# Side-chain requirements at a nanobody interface with cell adhesion molecule 2

The starting design was a 123-residue nanobody modelled against the loops and adjoining strands of an Ig-like C2-type domain of human cell adhesion molecule 2. All structures and outcomes described here were computed, not measured, and may not reflect real binding.

Target sequence: PSVKIIPSTPFPQEGQPLILTCESKGKPLPEPVLWTKDGGELPDPDRMVVSGRELNILFLNKTDNGTYRCEATNTIGQSSAEYVLI

Starting binder sequence: QWQLVESGGGLVQAGGSLRLSCTASGFTFSIFLIGWYRQTAGNEREWVAFISTRGKTYYADSVKGRFTISRDNAKNTVYLQMNSLKPEDTAVYYCAAVGLVPKLGREVLEYYWGQGTPVTVSS

Predicted structure:
């Protein structure tokens, strides 16, 4: 895949921040980047804040477990990656 | 320079109540999630409650139904009302603020901590 999700820590912990960065190898993807959780919209927009290519989870909650997906679209096509938070 | 100051801690009997306050200065309080953590000796800090910029509240299971968090942005203050206190609630309580701050054309996650206020619940 042309995109990858890079977490800010390998050891996410409840009550701590977590930043997921949607990056490609070799080239930045064009805007916009779409973030989803478990195939749906991100919960809690005050707590899970998208800024540029980053999904900023300002405070991890037990309910945040799941599969996060970033999706980028340009004139050629669409690329996505997934990150599983446990 | 920013500052978070906790107050309201002390000694209380089991079953009693305390109200903690966290007052901010030196930054725009209204754009931050504000929360409370607690720590006992030899243990990592445990989150207790958070309140979002729009007033949505989050509670740890161990305090749900007993603690209430609220915010007053006009006073740059967040409160933690602690009812039905138990000896296991004994800890140093810390206020924390987390949010995105613009720096050099992008937003950066910042995390600010207070100094802590001790709470002792005796049986």
């Amino acid at each position: 895949p042309s995109v990858k999700i890079i977490p800010s820590t390998p050891f996410p912990q409840e009550g701590q921040p977590l930043i997921l960065t949607c990056e490609s190898k070799g080239k930045p993807l064009p805007e916009p980047v779409l973030w989803t959780k478990d195939g749906g919209e991100l919960p809690d927009p005050d707590r899970m804040v998208v800024s540029g290519r980053e999904l900023n989870i300002l405070f991890l909650n037990k309910t945040d477990n799941g599969t996060y997906r970033c999706e980028a679209t340009n004139t050629i096509g669409q690329s996505s990656a997934e990150y599983v938070l446990i | 320079q920013w500052q978070l100051v906790e107050s309201g801690g002390g000694l209380v009997q089991a079953g009693g109540s305390l109200r903690l306050s966290c007052t901010a200065s030196g930054f725009t309080f209204s754009i931050f999630l504000i929360g409370w953590y607690r720590q006992t000796a030899g243990n990592e800090r445990e989150w207790v409650a958070f309140i979002s910029t729009r007033g949505k509240t989050y509670y740890a299971d161990s305090v749900k139904g007993r603690f209430t968090i609220s915010r007053d942005n006009a006073k740059n203050t967040v409160y933690l009302q602690m009812n039905s206190l138990k000896p296991e609630d004994t800890a140093v309580y810390y206020c924390a603020a987390v949010g995105l701050v613009p720096k050099l054309g992008r937003e950066v996650l910042e995390y600010y901590w207070g100094q802590g206020t001790p709470v002792t619940v005796s049986s």

Numbering is sequential along each chain and follows no antibody scheme. The binder's CDR2 met an acidic target loop at Asp44 and Asp46 and covered nearby Phe59, while CDR1 lay against Arg47 and Leu58. CDR3 spread over a largely nonpolar target surface that included Pro17, Ile19, Val49 and Leu58. The framework reached the target's Glu14, Gly15 and Lys62.

## The acidic loop and the CDR3 surface

The first trial, S52Y, greatly weakened predicted affinity. Binder Ser52 had hydrogen-bonded to target Asp46, and the tyrosine variant could not be placed reliably. An aromatic ring was probably too large for so close an approach to the loop.

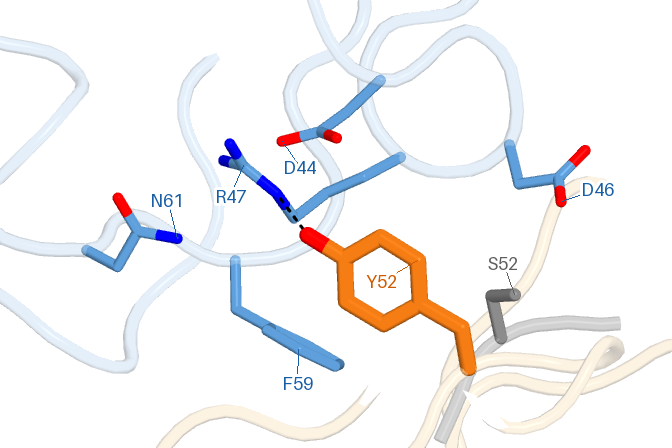
S52Y is shown with the old side chain in gray, the new one in orange and target residues, including Asp44, Asp46 and Arg47, in blue. The close-ups each come from a single predicted structure, whose polar contacts are dashed; the text goes by what most predictions agree on, which may be fewer bonds.

L109Y in the binder sharply weakened modelled binding. Leu109 had rested against target Pro17, Ile19 and Leu58. No dependable arrangement emerged for the variant, suggesting that this nonpolar patch could not accommodate a longer, rigid side chain with a polar tip.

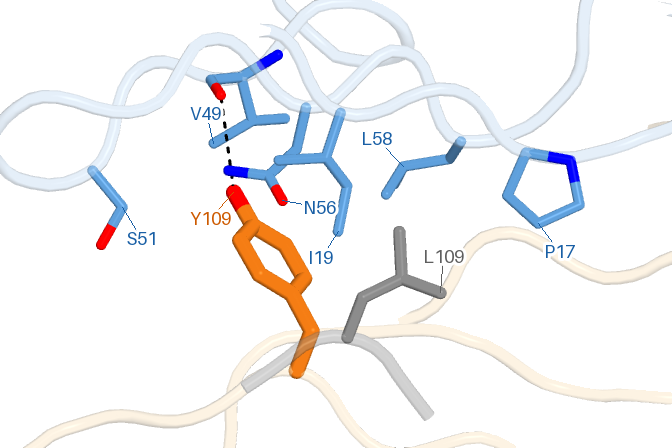
L109Y is shown with target Pro17, Ile19 and Leu58.

For Y58H, the computed verdict was a loss. Binder Tyr58 had hydrogen-bonded to target Asp44 while lying against Arg47 and Phe59. The variant's position was uncertain, but the shorter histidine may have been unable to fill both roles.

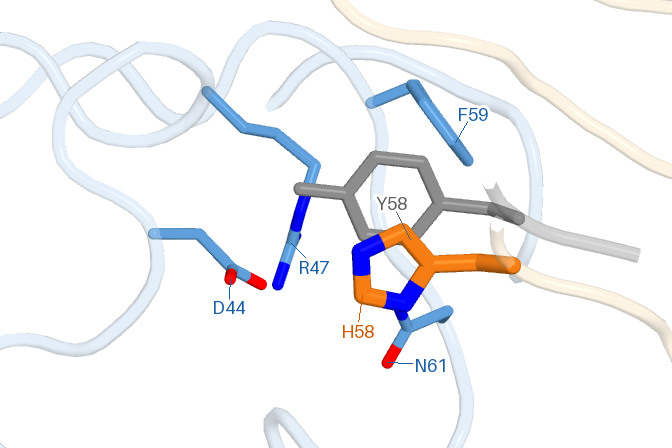
Y58H is shown with target Asp44, Arg47 and Phe59.

E107L left predicted binding essentially unaffected and was not kept. A hydrogen bond to target Ser51 gave way to packing against the same residue, and binder Leu100 gained contact with target Leu58. The hydrogen bond therefore seemed replaceable.

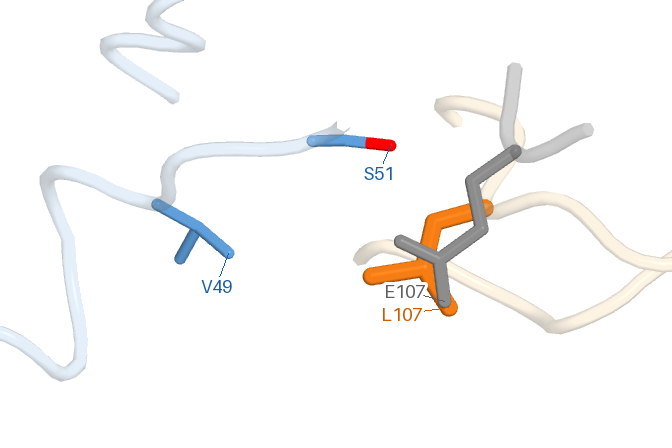
E107L is shown with target Val49 and Ser51.

## CDR1 and the CDR2 turn

With I34M in place, the binder was predicted to outbind the baseline, the best design so far, and the edit was carried forward. Neither isoleucine nor methionine touched the target steadily, although binder Glu107 gained packing against target Ser51. The contacts did not clearly explain the gain; a change in the nanobody's internal packing was one possibility.

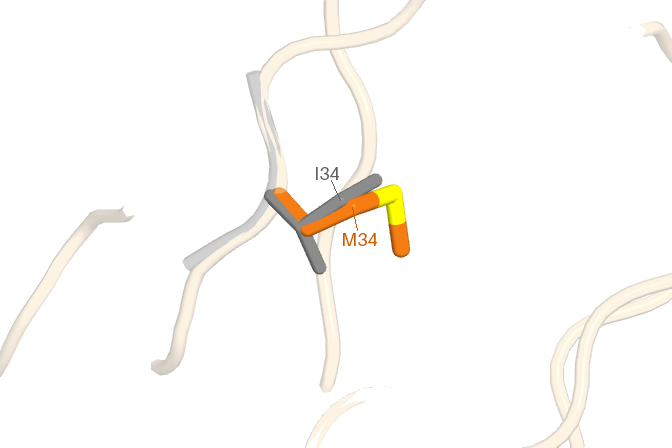
I34M is shown with no target residue near enough to be drawn.

R54L left expected affinity about where it was, and arginine was retained. In the baseline, binder Arg54 lay against target Asp46 and formed a salt bridge with it; leucine kept only the packing. The bridge apparently added little, as is common for charge pairs exposed to water.

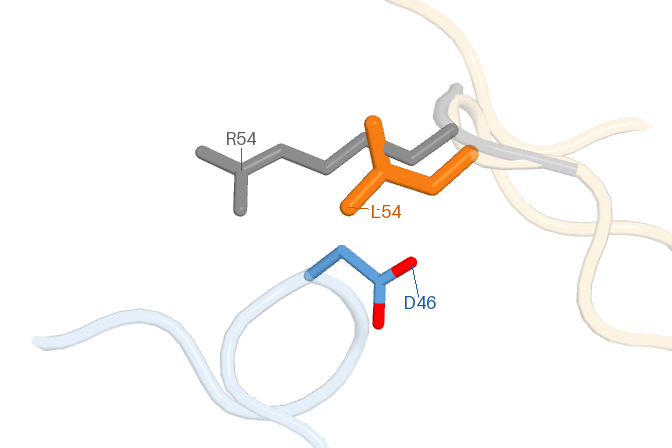
R54L is shown with target Asp46.

## The CDR3 leucines

Introducing L100D weakened modelled binding. Binder Leu100 had packed against target Val49 and Asn56, whereas aspartate hydrogen-bonded to Asn56 and left Val49. Hydrogen bonds from binder Trp47 to target Glu14 and from binder Glu107 to target Ser51 also disappeared. The new polar contact seemed insufficient to repay these losses.

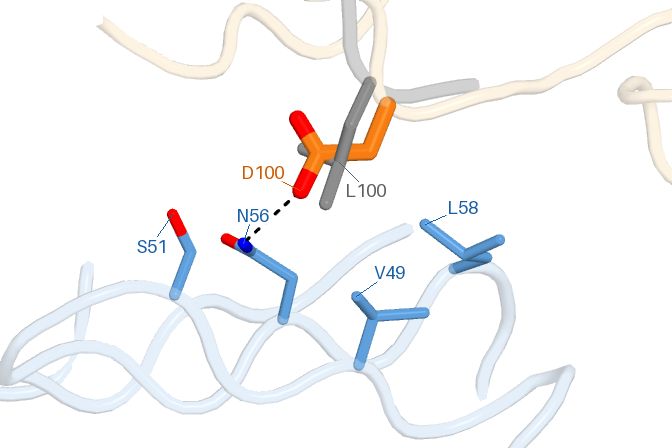
L100D is shown with target Val49, Ser51 and Asn56.

L109A came out as a predicted loss. Alanine only grazed target Leu58 and no longer reached Pro17 or Ile19, while binder Leu33 also lost its contact with Leu58. New hydrogen bonds from binder Thr53 and Arg54 to target Asp46 apparently could not compensate for the uncovered nonpolar patch.

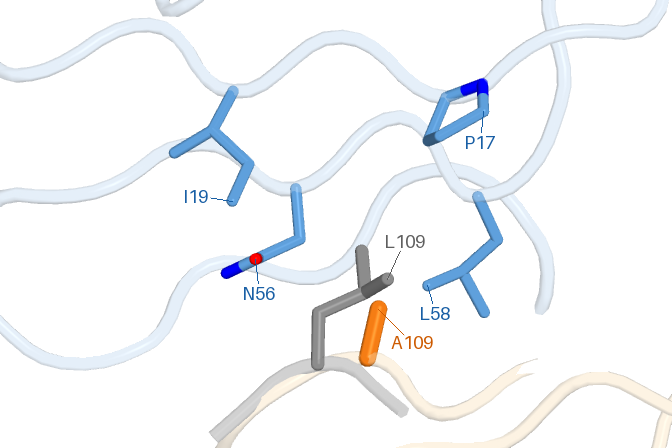
L109A is shown with target Pro17, Ile19 and Leu58.

## Around target Phe59, Asp46 and Val49

The result of F50L was poorer computed binding. Leucine still touched target Phe59, as phenylalanine had, but binder Glu107 lost its packing against target Ser51. The local contacts offered no clear explanation.

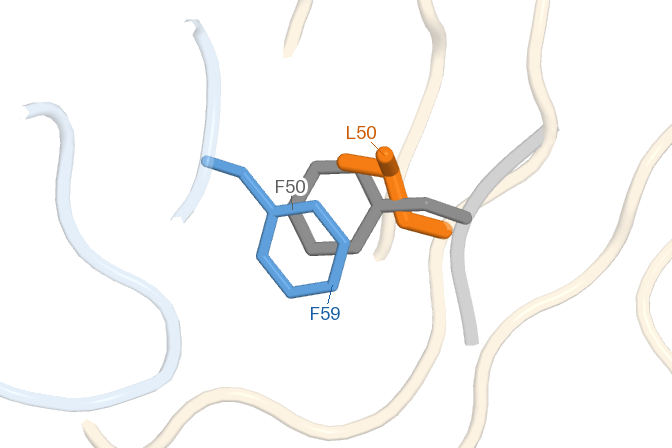
F50L is shown with target Phe59.

With S52K, the binder was predicted to fall far below the baseline. Lysine replaced serine's hydrogen bond with salt bridges to target Asp44 and Asp46. However, binder Arg54 lost its packing against target Asp46, as did Tyr58 against Arg47, and binder Trp47 lost its hydrogen bond to target Glu14. Taken with S52Y, this suggested that small size mattered more here than complementary charge.

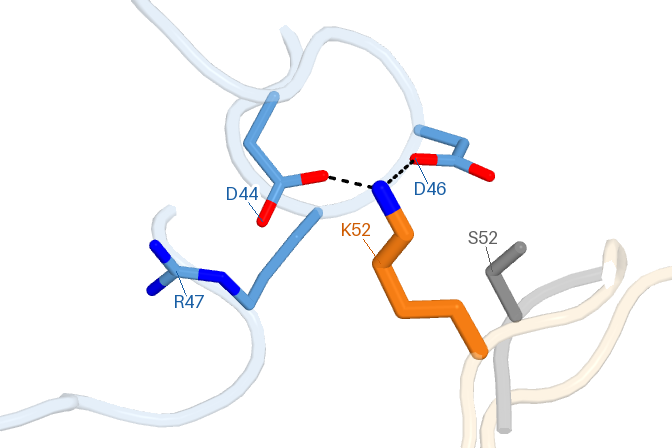
S52K is shown with target Asp44, Asp46 and Arg47.

L100K lowered expected affinity severely. Leucine had covered target Val49 and Asn56, and the lysine variant had no trustworthy placement. Since aspartate had also fared poorly, the site seemed to disfavor charge of either sign.

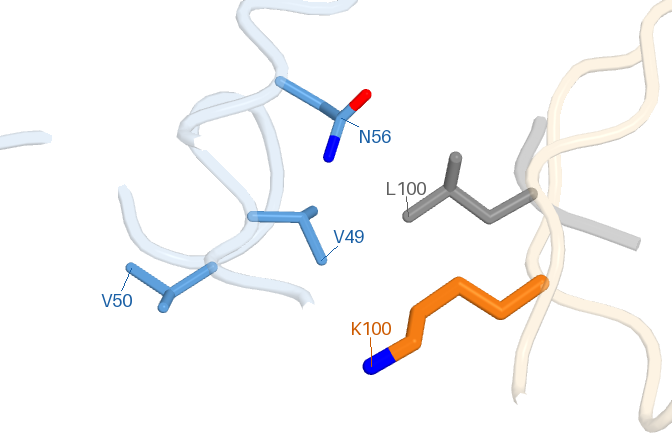
L100K is shown with target Val49, Val50 and Asn56.

F50V in the binder strengthened modelled binding and joined I34M in the baseline. Valine preserved the contact with target Phe59, and binder Tyr111 gained a hydrogen bond to target Gln16. Because leucine had done worse than phenylalanine, there was no simple trend with size. Valine's branching near the backbone, which suits β-strands, may have given a better fit.

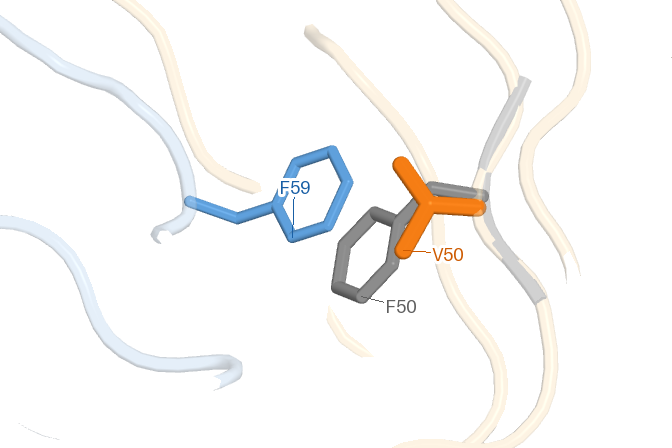
F50V is shown with target Phe59.

For L33D, the computed verdict was a large loss. Binder Leu33 had contacted target Arg47, Leu58 and Phe59 in the baseline. Aspartate retained only Phe59, with which binder Trp47 lost contact. Burying a carboxylate beside these hydrophobic side chains was probably costly.

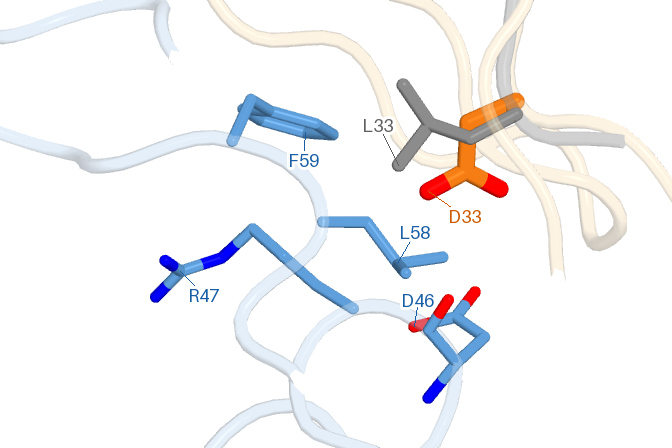
L33D is shown with target Arg47, Leu58 and Phe59.

Y58K resulted in poorer predicted binding. Lysine lay against target Asn61, giving up tyrosine's contacts with Asp44, Arg47 and Phe59. Binder Leu33 also parted from target Arg47 and Leu58, and binder Ser52 lost its hydrogen bond to target Asp46. As with histidine, the result suggested that tyrosine's combination of ring and hydroxyl helped to seat this region.

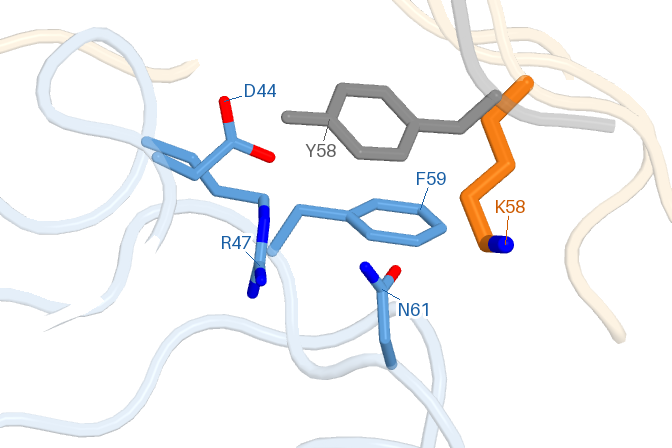
Y58K is shown with target Asp44, Arg47, Phe59 and Asn61.

## The CDR3 surface and the interface margins

With L100Q in place, the binder was expected to bind far more weakly than the baseline. Glutamine kept contact with target Val49 but not Asn56, and binder Glu107 and Tyr111 lost their respective hydrogen bonds to target Ser51 and Gln16. That a neutral polar residue also fared badly pointed to a need for hydrophobic character.

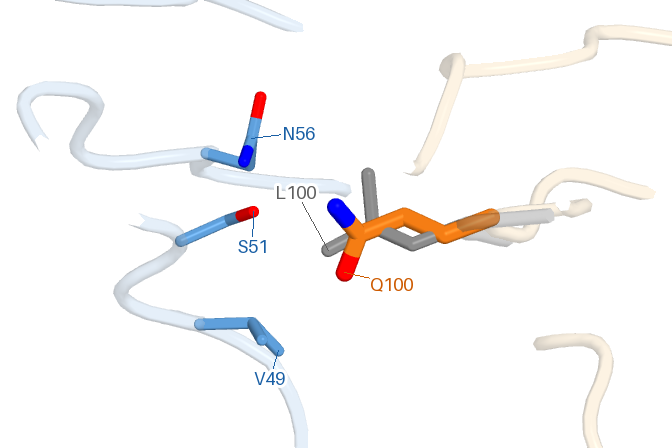
L100Q is shown with target Val49, Ser51 and Asn56.

L109K greatly reduced predicted affinity. Leucine had touched target Pro17 and Ile19 in this baseline, whereas lysine met Ile19 and Leu58. CDR2 gained contacts with the acidic loop, but binder Leu33, Tyr37 and Tyr111 each lost an interaction. Lysine's hydrocarbon stem could still pack, yet its charged tip probably suited the patch poorly.

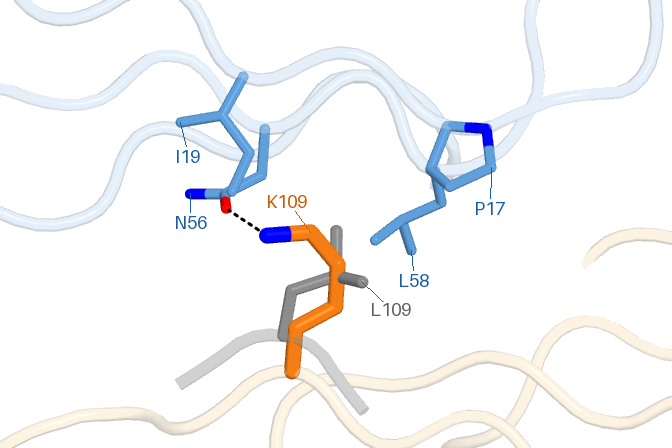
L109K is shown with target Pro17, Ile19 and Leu58.

Introducing Y111E strengthened modelled binding, and the edit was added to the baseline. Glutamate retained tyrosine's packing against target Pro17 but gave up the hydrogen bond and packing with Gln16. The contacts did not explain the improvement, though they suggested that the Gln16 interaction was dispensable.

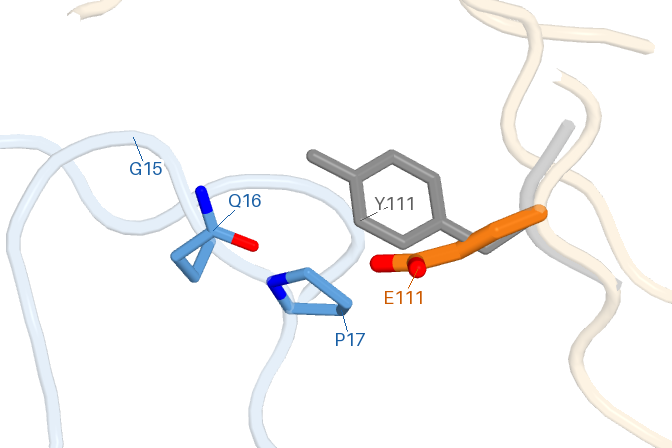
Y111E is shown with target Gly15, Gln16 and Pro17.

T53N was computed to be neutral and was not kept. Both threonine and asparagine merely brushed target Asp46. Binder Arg54 gained a salt bridge to that aspartate, which, as with R54L, seemed to matter little.

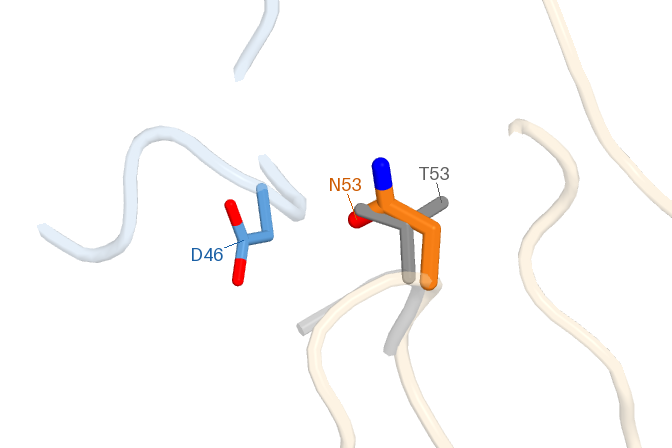
T53N is shown with target Asp46.

## The interface as a whole

The best design overall carried I34M/F50V/Y111E. It was predicted to bind far better than the starting design, with moderate confidence in the modelled interface.

Final binder sequence: QWQLVESGGGLVQAGGSLRLSCTASGFTFSIFLMGWYRQTAGNEREWVAVISTRGKTYYADSVKGRFTISRDNAKNTVYLQMNSLKPEDTAVYYCAAVGLVPKLGREVLEEYWGQGTPVTVSS

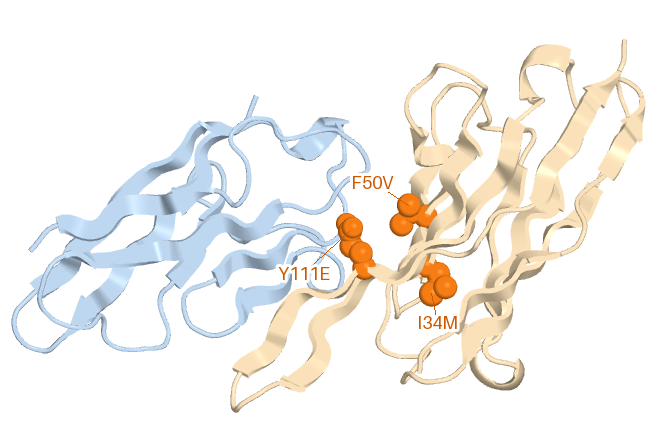
The final complex is shown with the target in pale blue, the binder in pale orange and the side chains that differ from the start as orange spheres.

The predictions favored a binder that covered the target's nonpolar surface with leucines: Leu33 against Leu58 and Phe59, Leu100 against Val49, and Leu109 against Pro17, Ile19 and Leu58. At the acidic loop they favored a small hydrogen-bonding residue at binder position 52, and a tyrosine at 58 that spanned target Asp44, Arg47 and Phe59. Valine was preferred to phenylalanine, and phenylalanine to leucine, at binder position 50. Binder Met34 and Glu111 also helped, for reasons the contacts left unclear. Positions 53, 54 and 107 tolerated the replacements tried, while the framework contacts made by Tyr37, Trp47 and Asp61 went untested.

The predictions disfavored aspartate at binder position 33, bulk at 52, histidine or lysine at 58, polar or charged residues at 100, and alanine, tyrosine or lysine at 109. New salt bridges and hydrogen bonds did not rescue modelled binding in the variants that disturbed these positions.